Engineer: This site asks for several kinds of chemistry at once. Greasy and aromatic patches lie beside amide side chains, and charges of both signs sit around them. How does one small protein satisfy all of that? The target is a tetratricopeptide repeat domain protein from Bacteroidota, and the binder is a 63-residue minibinder.

Target sequence: MSDSCIKHIEDYWKSKTGVSNELFNQGSFNEALLGYKEALYRAETLNNHFFDCIRVGIPFMQVYIISCNNIAYTYEVLGSKKEAKYMLRRVLYYLVDLLKHKKVKVTLVQTELKRAYLAYLQFAEKNEDPENKHKEEFQLLSQELNDVLAQVP

Starting binder: MLEFLIKEGLLEFLKIFKPYLNFMNPKEKKFFIKIFEKYADMSFSEFLKMSYEEQLEIIEKIK

Folding the sequences together gives this model.
């Protein structure tokens, strides 16, 4: 893909994300959600062309994380807790996959993984009854994350 | 432990991805700014007015 083409995809992502953030600030959460999903589609396209992104300096990992988080927090405001949780877990699995395939510098992925895991825990603490916490899910996720983080120098 | 992980994520983001902060959801952006101001002991608006090299010096002090 040409440098101009991949840059236009990033510019579309920036424009759509910015408009959606304005809608979110205005309380237009359903419209913001739709815009954030359109931005996520562009973030996915950038990730499918990660080599072109590296060449031109597009941070495809951060673009993807921001898009997923934007959707998650909009779902949270709408009371759609299951959908919000799903989006936050999607970030975790995405980052674990990046570590396995070594598409991004390991220390950068580890830093984002720690941050994403914290955001997931904070979401669960705020929105889930301690008695209804998915202990098995947390334990399996924590073990997978610990294993991945321990394998990297 | 959790506070340490927040701080590390903030520092790395500000070093490499600061231009993308404005694309974060307003709720997440506000949280990041709050954490920055706690650890840097300065306003985020003052930080943004600094040169890139001055910003890096502030970030290194937080560590």
């Amino acid at each position: 893909m040409s440098d101009s083409c991949i840059k236009h995809i990033e510019d579309y992502w920036k424009s759509k994300t910015g408009v959606s953030n304005e809608l979110f600030n205005q309380g237009s959460f359903n419209e913001a959600l739709l815009g954030y999903k359109e931005a996520l589609y562009r973030a996915e396209t950038l990730n499918n062309h990660f080599f072109d992104c590296i060449r031109v300096g597009i941070p495809f990992m951060q673009v993807y994380i921001i898009s997923c988080n934007n959707i998650a927090y909009t779902y949270e405001v709408l009371g759609s807790k299951k959908e919000a949780k799903y989006m936050l877990r999607r970030v975790l699995y995405y980052l674990v996959d990046l570590l396995k395939h070594k598409k991004v510098k390991v220390t950068l992925v580890q830093t984002e993984l720690k941050r994403a895991y914290l955001a997931y825990l904070q979401f669960a603490e705020k929105n889930e009854d301690p008695e209804n916490k998915h202990k098995e899910e947390f334990q399996l996720l924590s073990q997978e994350l610990n294993d991945v983080l321990a394998q990297v120098p | 432990m959790l506070e340490f992980l927040i701080k590390e994520g903030l520092l790395e983001f500000l070093k490499i991805f600061k231009p993308y902060l404005n694309f974060m959801n307003p709720k997440e952006k506000k949280f990041f700014i709050k954490i920055f101001e706690k650890y840097a002991d300065m306003s985020f608006s003052e930080f943004l007015k600094m040169s890139y090299e001055e910003q890096l010096e502030i970030i290194e002090k937080i560590k």

Analyst: Every structure and every binding outcome we discuss is calculated, and none has been measured. The start, our first baseline, lays two helices and the loop between them on the target. In the loop, the binder's Tyr20 and Phe23 cover the target's Trp13 and Lys14. In the second helix, the binder's Glu28 pairs with the target's Arg115.

Engineer: First trial. Is the variant with Glu12 to Phe, Phe23 to Met, Glu28 to Arg and Phe32 to Ile predicted to be the better binder?

Analyst: No, it is predicted worse, so the baseline stays. In the baseline, Phe23 packs against the target's Trp13, Lys14 and Thr17, Glu12 rests on the target's Leu108 and Thr111 from the first helix, and Phe32 touches the target's Arg115. The model finds no reliable placement for the variant, so its new contacts can't be read. One likely problem is Arg28, which puts a positive charge where Glu28 had bridged to the target's Arg115. The four swaps can't be separated.

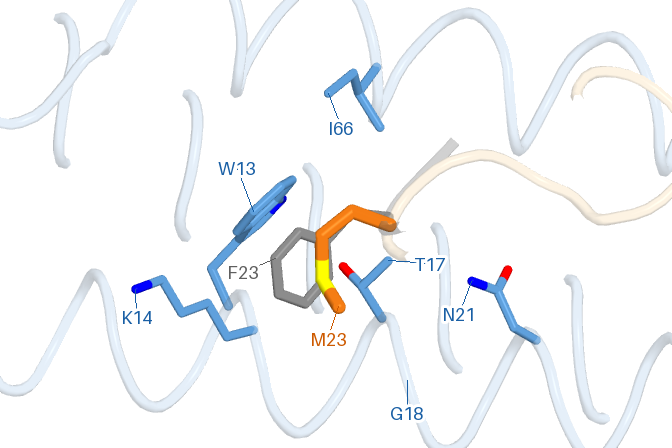
Binder Phe23 to Met, with the old side chain in gray, the new one in orange and target residues including Trp13, Lys14 and Thr17 in blue. Each close-up shows one of several predicted models, with close polar atoms joined by dashes; the text goes by what most predictions agree on, which may be fewer bonds.

Engineer: True or false: the variant with Glu12 to Asp, Phe23 to His and Glu28 to Met binds less tightly than the baseline?

Analyst: True, by a wide margin in the prediction, and the baseline stays. Met28 has no charge to offer the target's Arg115, and His23 is a smaller, more polar ring than the Phe that sat on the target's Trp13. Either could hurt, but the variant's pose is too uncertain to show which does.

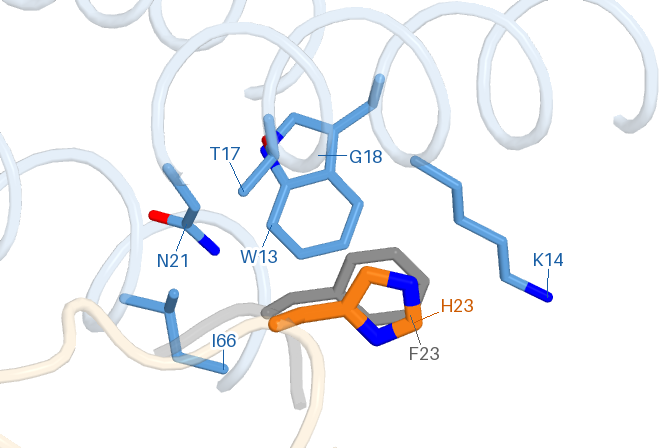
Binder Phe23 to His, beside the target's Trp13, Lys14, Thr17 and Asn21.

Engineer: What does Asn25 to His, alone in the loop, do to the strength of the complex?

Analyst: It weakens it, according to the prediction, and the baseline is kept. Asn25 packs against the target's Phe24, Asn70 and Tyr73, and its backbone hydrogen-bonds to the target's Asn70. With His there, the model can't place the binder with confidence. The old contacts don't explain why, since a His ring could in principle suit aromatic neighbors.

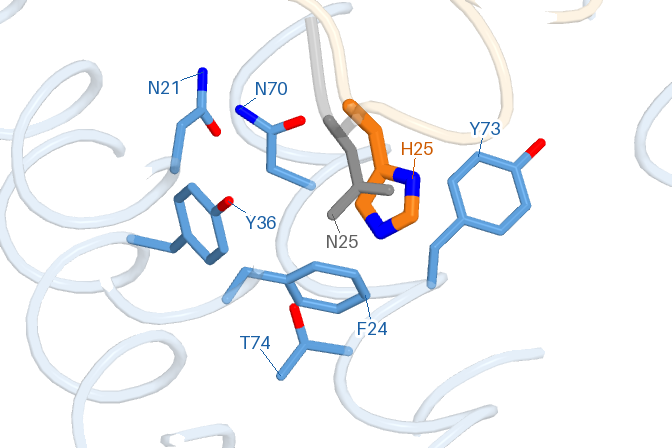
Binder Asn25 to His, near the target's Phe24, Tyr36, Asn70, Tyr73 and Thr74.

Engineer: Is the Phe23 to Lys variant, a single swap, predicted to be the better binder?

Analyst: No, it is predicted far worse, and the baseline holds. This trial isolates position 23. Phe23 lays an aromatic ring on the target's Trp13 and Lys14, while its backbone hydrogen-bonds to the target's Asn21 and Asn70. Lys probably fails because it brings a positive charge to a greasy contact, right beside the target's own Lys14. No trustworthy pose emerges.

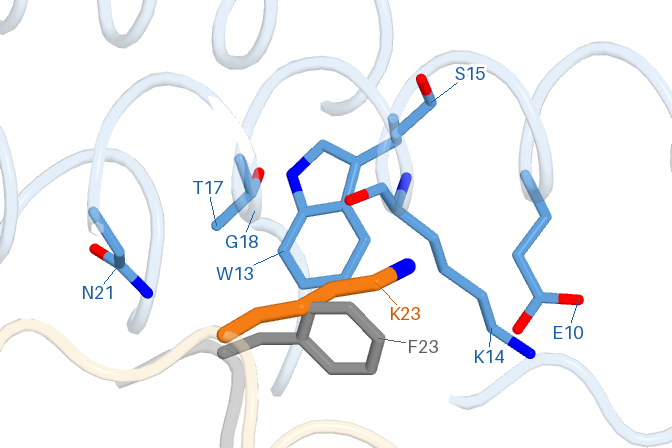
Binder Phe23 to Lys, laid onto the earlier design's pose, with the target's Glu10, Trp13, Lys14 and Thr17.

Engineer: True or false: the variant with Leu2 to Trp, Phe23 to Gln and Asn25 to His binds less tightly than the baseline?

Analyst: True, as predicted, so nothing carries forward. Leu2, near the start of the first helix, touches the target's Leu118. Gln23 gives up the greasy ring over the target's Trp13, a plausible cost, and His25 was already unfavorable alone on this baseline. The effect of Trp2 can't be singled out, and the pose is again unsettled.

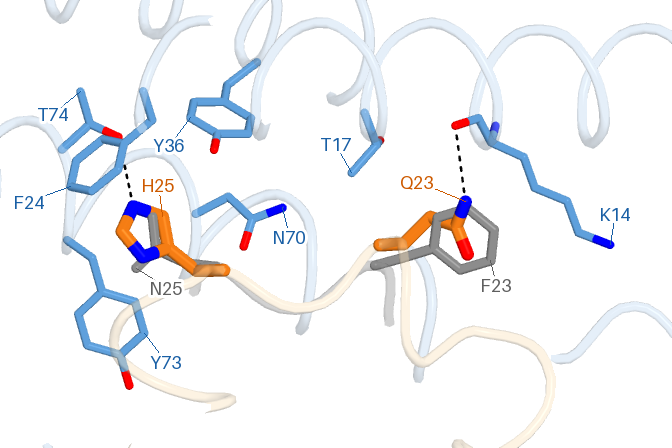
Binder Phe23 to Gln and Asn25 to His, near the target's Lys14, Thr17, Phe24, Asn70 and Tyr73.

Engineer: What do Phe17 to Leu, Tyr20 to Ser, Phe23 to Leu and Asn25 to Glu do together to the strength of the complex?

Analyst: They weaken it greatly in the prediction, and the baseline stays. Phe17, late in the first helix, packs on the target's Gln62. Tyr20 hydrogen-bonds to the target's Glu10 and covers the target's Trp13, Lys14, Pro59 and Val63. The swaps remove three aromatic rings from one stretch, which probably strips away much of the greasy contact. No single swap can take the blame.

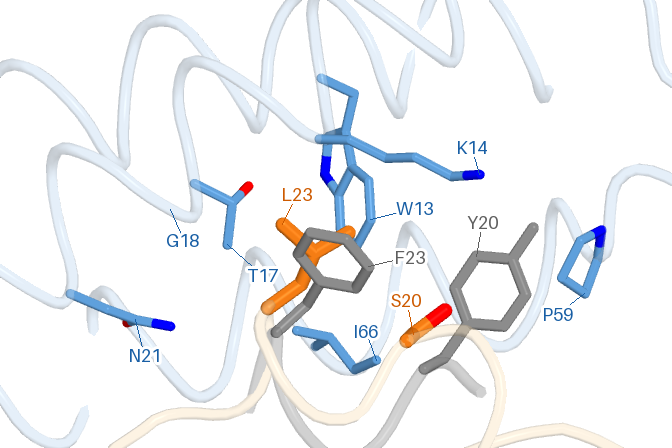
Binder Phe23 to Leu and Tyr20 to Ser, laid onto the earlier design's pose, with the target's Trp13, Lys14, Thr17 and Pro59.

Engineer: Is the variant with Glu12 to Tyr, Glu28 to Arg and Phe31 to Trp predicted to be the better binder?

Analyst: No, it is predicted worse, and the baseline is unchanged. Phe31, in the second helix, touches only the target's Gln122. Arg28 again sets like charge against the target's Arg115, the clearest suspect. Whether Tyr12 or Trp31 helps or harms stays hidden, because the model commits to no pose.

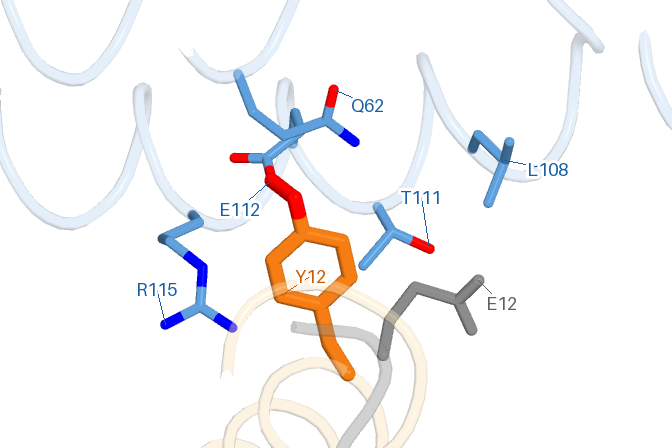
Binder Glu12 to Tyr, near the target's Gln62, Leu108, Thr111, Glu112 and Arg115.

Engineer: True or false: the variant with Leu2 to Phe, Phe17 to Leu and Tyr20 to Trp binds less tightly than the baseline?

Analyst: True in the prediction, and the baseline remains. Trp20 keeps an aromatic surface but lacks the Tyr hydroxyl, so the hydrogen bond to the target's Glu10 is probably lost. Phe2 and Leu17 changed too, so that remains a suspicion.

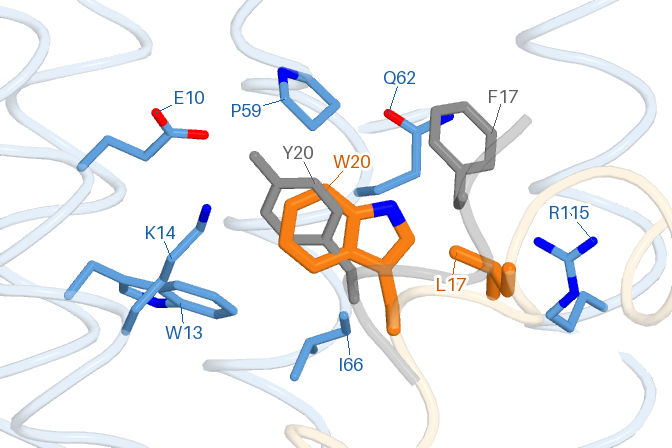
Binder Tyr20 to Trp and Phe17 to Leu, near the target's Glu10, Trp13, Lys14, Pro59 and Gln62.

Engineer: What do Lys27 to Asp, Glu28 to Arg and Phe32 to Leu, all in the second helix, do to the strength of the complex?

Analyst: They weaken it, by prediction, and the baseline stands. Lys27 forms a salt bridge with the target's Glu76, though it also sits near the target's Lys126. Asp27 and Arg28 each reverse a charge that had a partner, so repulsion is the likely trouble. The share owed to Leu32 is unknown.

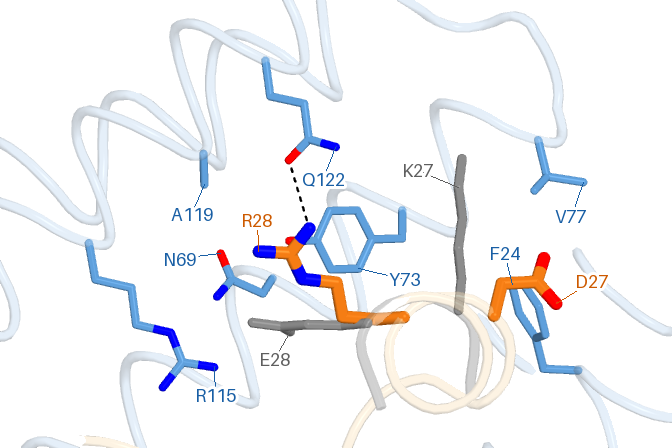
Binder Glu28 to Arg and Lys27 to Asp, near the target's Phe24, Asn69, Tyr73, Val77 and Arg115.

Engineer: Is the variant with Phe17 to Tyr, Met24 to Phe and Asn25 to His predicted to be the better binder?

Analyst: Yes, predicted far better, and it becomes the new baseline. Tyr17 still packs on the target's Gln62, and now also reaches the target's Ile66 and hydrogen-bonds to the target's Glu112. Phe24 keeps Met24's contact with the target's Ile66, and its backbone hydrogen-bonds to the target's Asn21. His25 keeps its predecessor's contacts, adds the target's Tyr36 and hydrogen-bonds to the target's Thr74. His25 alone was unfavorable earlier, so it probably depends on its new companions, but the trial doesn't say which.

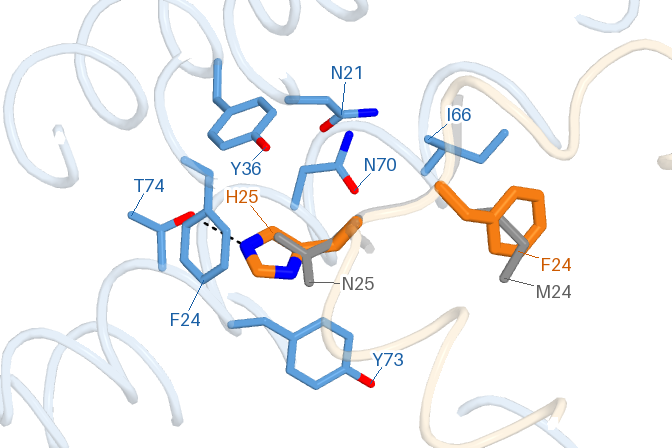
Binder Asn25 to His and Met24 to Phe, near the target's Asn21, Phe24, Tyr36, Ile66, Asn70 and Thr74.

Engineer: True or false: the Gly9 to Ile variant binds less tightly than the baseline?

Analyst: False; it is predicted to bind more tightly, and it becomes the baseline. Gly9, in the first helix, has no side chain and makes almost no contact with the target's Arg115. Ile9 packs against that residue, probably by supplying greasy surface. Elsewhere, Glu8 now bridges to the target's Lys114 and Tyr17 hydrogen-bonds to the target's Arg115, though Glu12 lies uncomfortably near the target's Glu112.

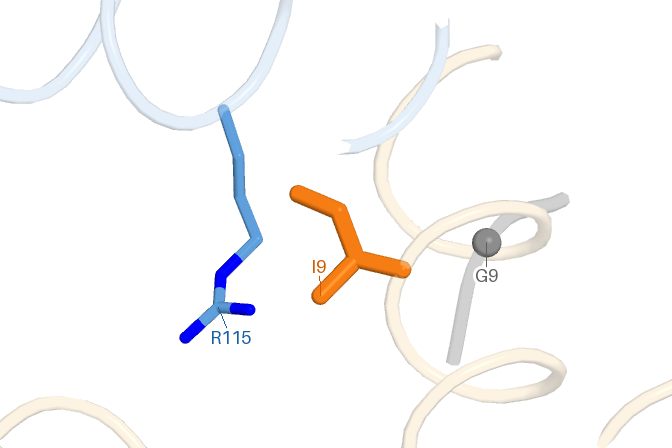
Binder Gly9 to Ile, beside the target's Arg115.

Engineer: What do Glu12 to Ala, Tyr17 to Met, Phe24 to His and Phe31 to Asn do to the strength of the complex?

Analyst: They weaken it in the prediction, so the baseline stays. Here the contacts can be read. Ala12 loses touch with the target, giving up a salt bridge to the target's Arg115 as well as the clash with the target's Glu112. Met17 keeps only the target's Gln62, as it can't replace the Tyr hydrogen bonds. His24 holds Phe24's contacts, and position 31 has little to lose. Tyr17 looks like the larger loss, but the swaps came together.

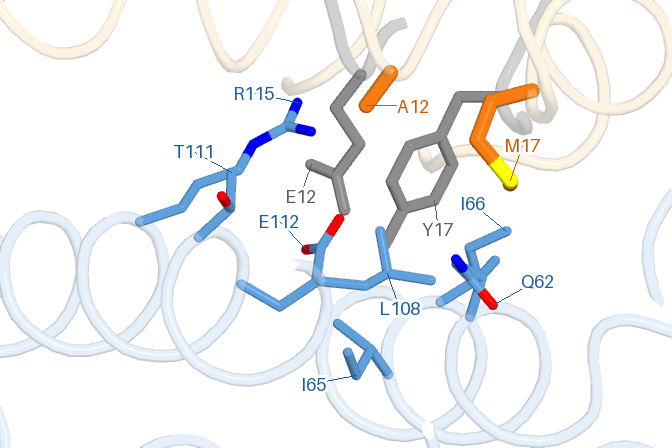
Binder Tyr17 to Met and Glu12 to Ala, near the target's Gln62, Ile66, Thr111, Glu112 and Arg115.

Engineer: Is the variant with Phe4 to Glu, Glu12 to His, Phe13 to Leu and Ile16 to Val predicted to be the better binder?

Analyst: Yes, predicted better, and all four first-helix swaps join the baseline. His12 replaces a negative charge facing the target's Glu112 with a hydrogen bond to it, and also packs on the target's Leu108 and Thr111. Easing that repulsion is a likely benefit. Leu13 gains contact with the target's Arg115, Val16 keeps the target's Gln62, and position 4 touches nothing before or after. The credit can't be divided.

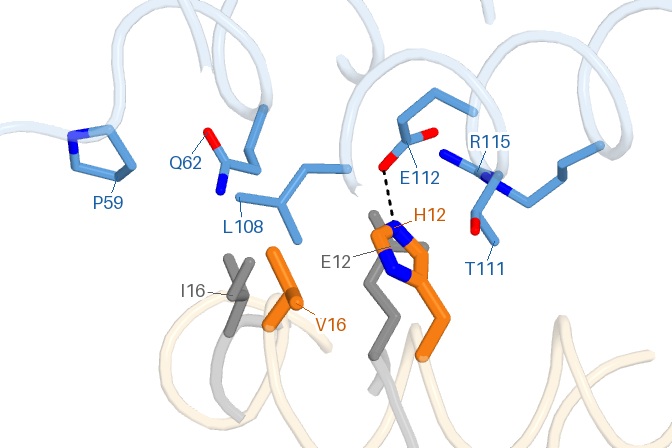
Binder Glu12 to His and Ile16 to Val, near the target's Gln62, Leu108, Thr111, Glu112 and Arg115.

Engineer: True or false: the variant with His12 to Asn, Phe24 to His and His25 to Trp binds less tightly than the baseline?

Analyst: True, far less tightly by prediction, and the baseline stays. His25 had hydrogen-bonded to the target's Thr74 while packing among the target's Phe24, Tyr36 and Tyr73. Trp25 is much bulkier and may not fit there. The pose is unresolved, so Asn12 and His24 may share the blame.

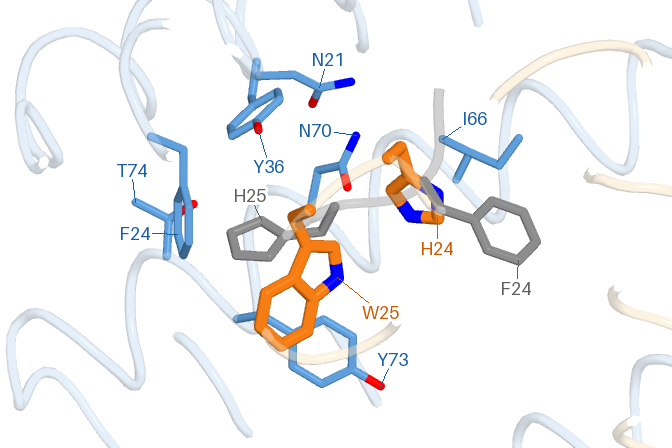
Binder His25 to Trp and Phe24 to His, near the target's Asn21, Phe24, Tyr36, Ile66, Asn70 and Thr74.

Engineer: What do Leu5 to Asp, Phe23 to Leu and Glu28 to Gln do to the strength of the complex?

Analyst: They weaken it greatly, the prediction says, and the baseline holds. Leu23 keeps every listed contact of Phe23, so contacts at that position don't account for the drop. Asp5 loses Leu5's packing on the target's Lys114. Gln28 still touches the target's Tyr73 but, being neutral, loses the salt bridge to the target's Arg115, a probable part of the cost.

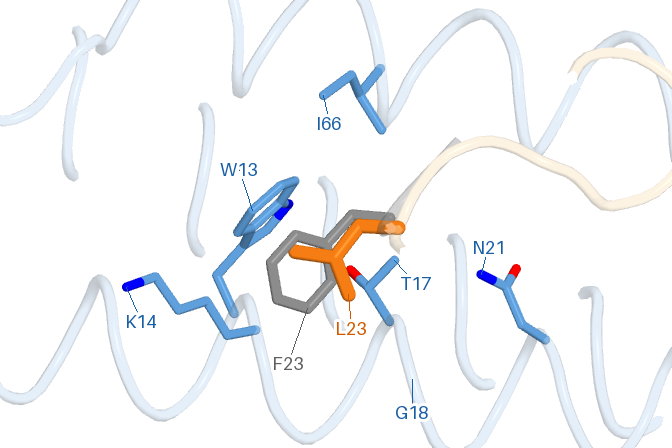
Binder Phe23 to Leu, near the target's Trp13, Lys14, Thr17, Asn21 and Ile66.

Engineer: Is the Glu8 to Tyr variant, a single first-helix swap, predicted to be the better binder?

Analyst: No, it is predicted comparable, so the baseline is retained. Tyr8 keeps the hydrogen bond to the target's Thr111 and packs on it, but loses the salt bridge to the target's Lys114. The gain and loss may roughly cancel.

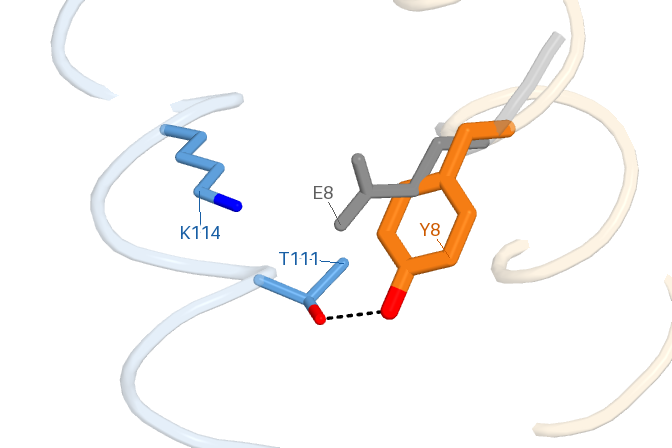
Binder Glu8 to Tyr, near the target's Thr111 and Lys114.

Engineer: True or false: the variant with Tyr17 to Lys, Tyr20 to Phe and Pro26 to Asn binds less tightly than the baseline?

Analyst: True, and by a large predicted margin; the baseline stays. Phe20 keeps the ring but has no hydroxyl for the target's Glu10. Lys17 could attract the target's Glu112 but would repel the target's Arg115. Pro26, opening the second helix, had packed on the target's Asn21, Phe24 and Asn25. Without a dependable pose, the damage can't be apportioned.

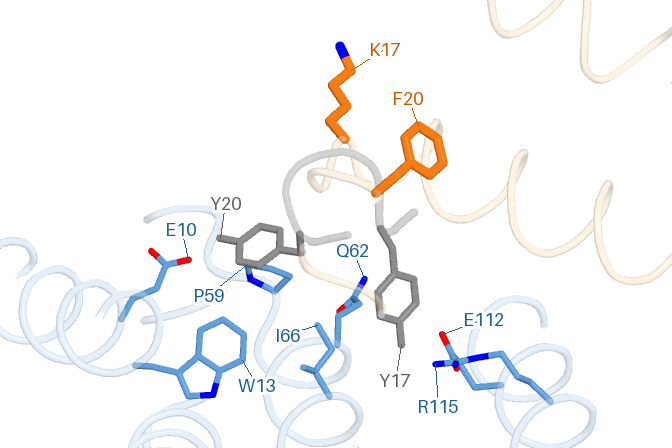
Binder Tyr20 to Phe and Tyr17 to Lys, laid onto the earlier design's pose, with the target's Glu10, Trp13, Gln62, Glu112 and Arg115.

Engineer: Which design ends up best overall?

Analyst: The one that gained Glu4, His12, Leu13 and Val16 on top of Ile9, Tyr17, Phe24 and His25. It is predicted to bind far better than the start.

Final design: MLEELIKEILLHLLKVYKPYLNFFHPKEKKFFIKIFEKYADMSFSEFLKMSYEEQLEIIEKIK

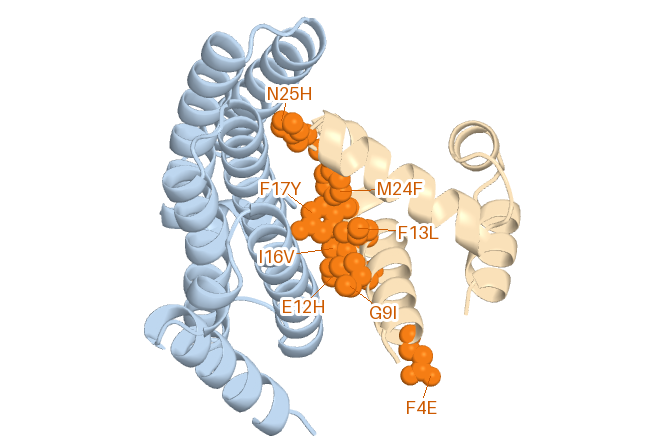
The whole final complex, with the target in pale blue, the binder in pale orange and the side chains that differ from the start as orange spheres.

Engineer: So what does this target want from a binder?

Analyst: In the loop, the predictions favor Phe at 23 over the target's Trp13 and Lys14. Lys fails there on its own, and Met, His, Gln and Leu appear only in losing combinations. They also favor Tyr at 20, for both its ring and its hydrogen bond to the target's Glu10, although its replacements were never tried alone. His25 does well alongside Tyr17 and Phe24, but not by itself on the starting design.

In the first helix, Tyr17 suits a spot that offers both greasy contact and polar partners, the target's Glu112 and Arg115. Ile9 has the clearest support, as a single swap that helps. His12 looks better than Glu beside the target's Glu112, with some doubt because three other swaps came with it. Position 8 tolerates either Glu or Tyr.

In the second helix, the predictions favor keeping Glu28 opposite the target's Arg115 and Lys27 opposite the target's Glu76. Every variant that changed either was predicted worse, though always with other swaps present. What to avoid, then, is like charge facing like charge, and polar or charged side chains in place of the loop's aromatic rings.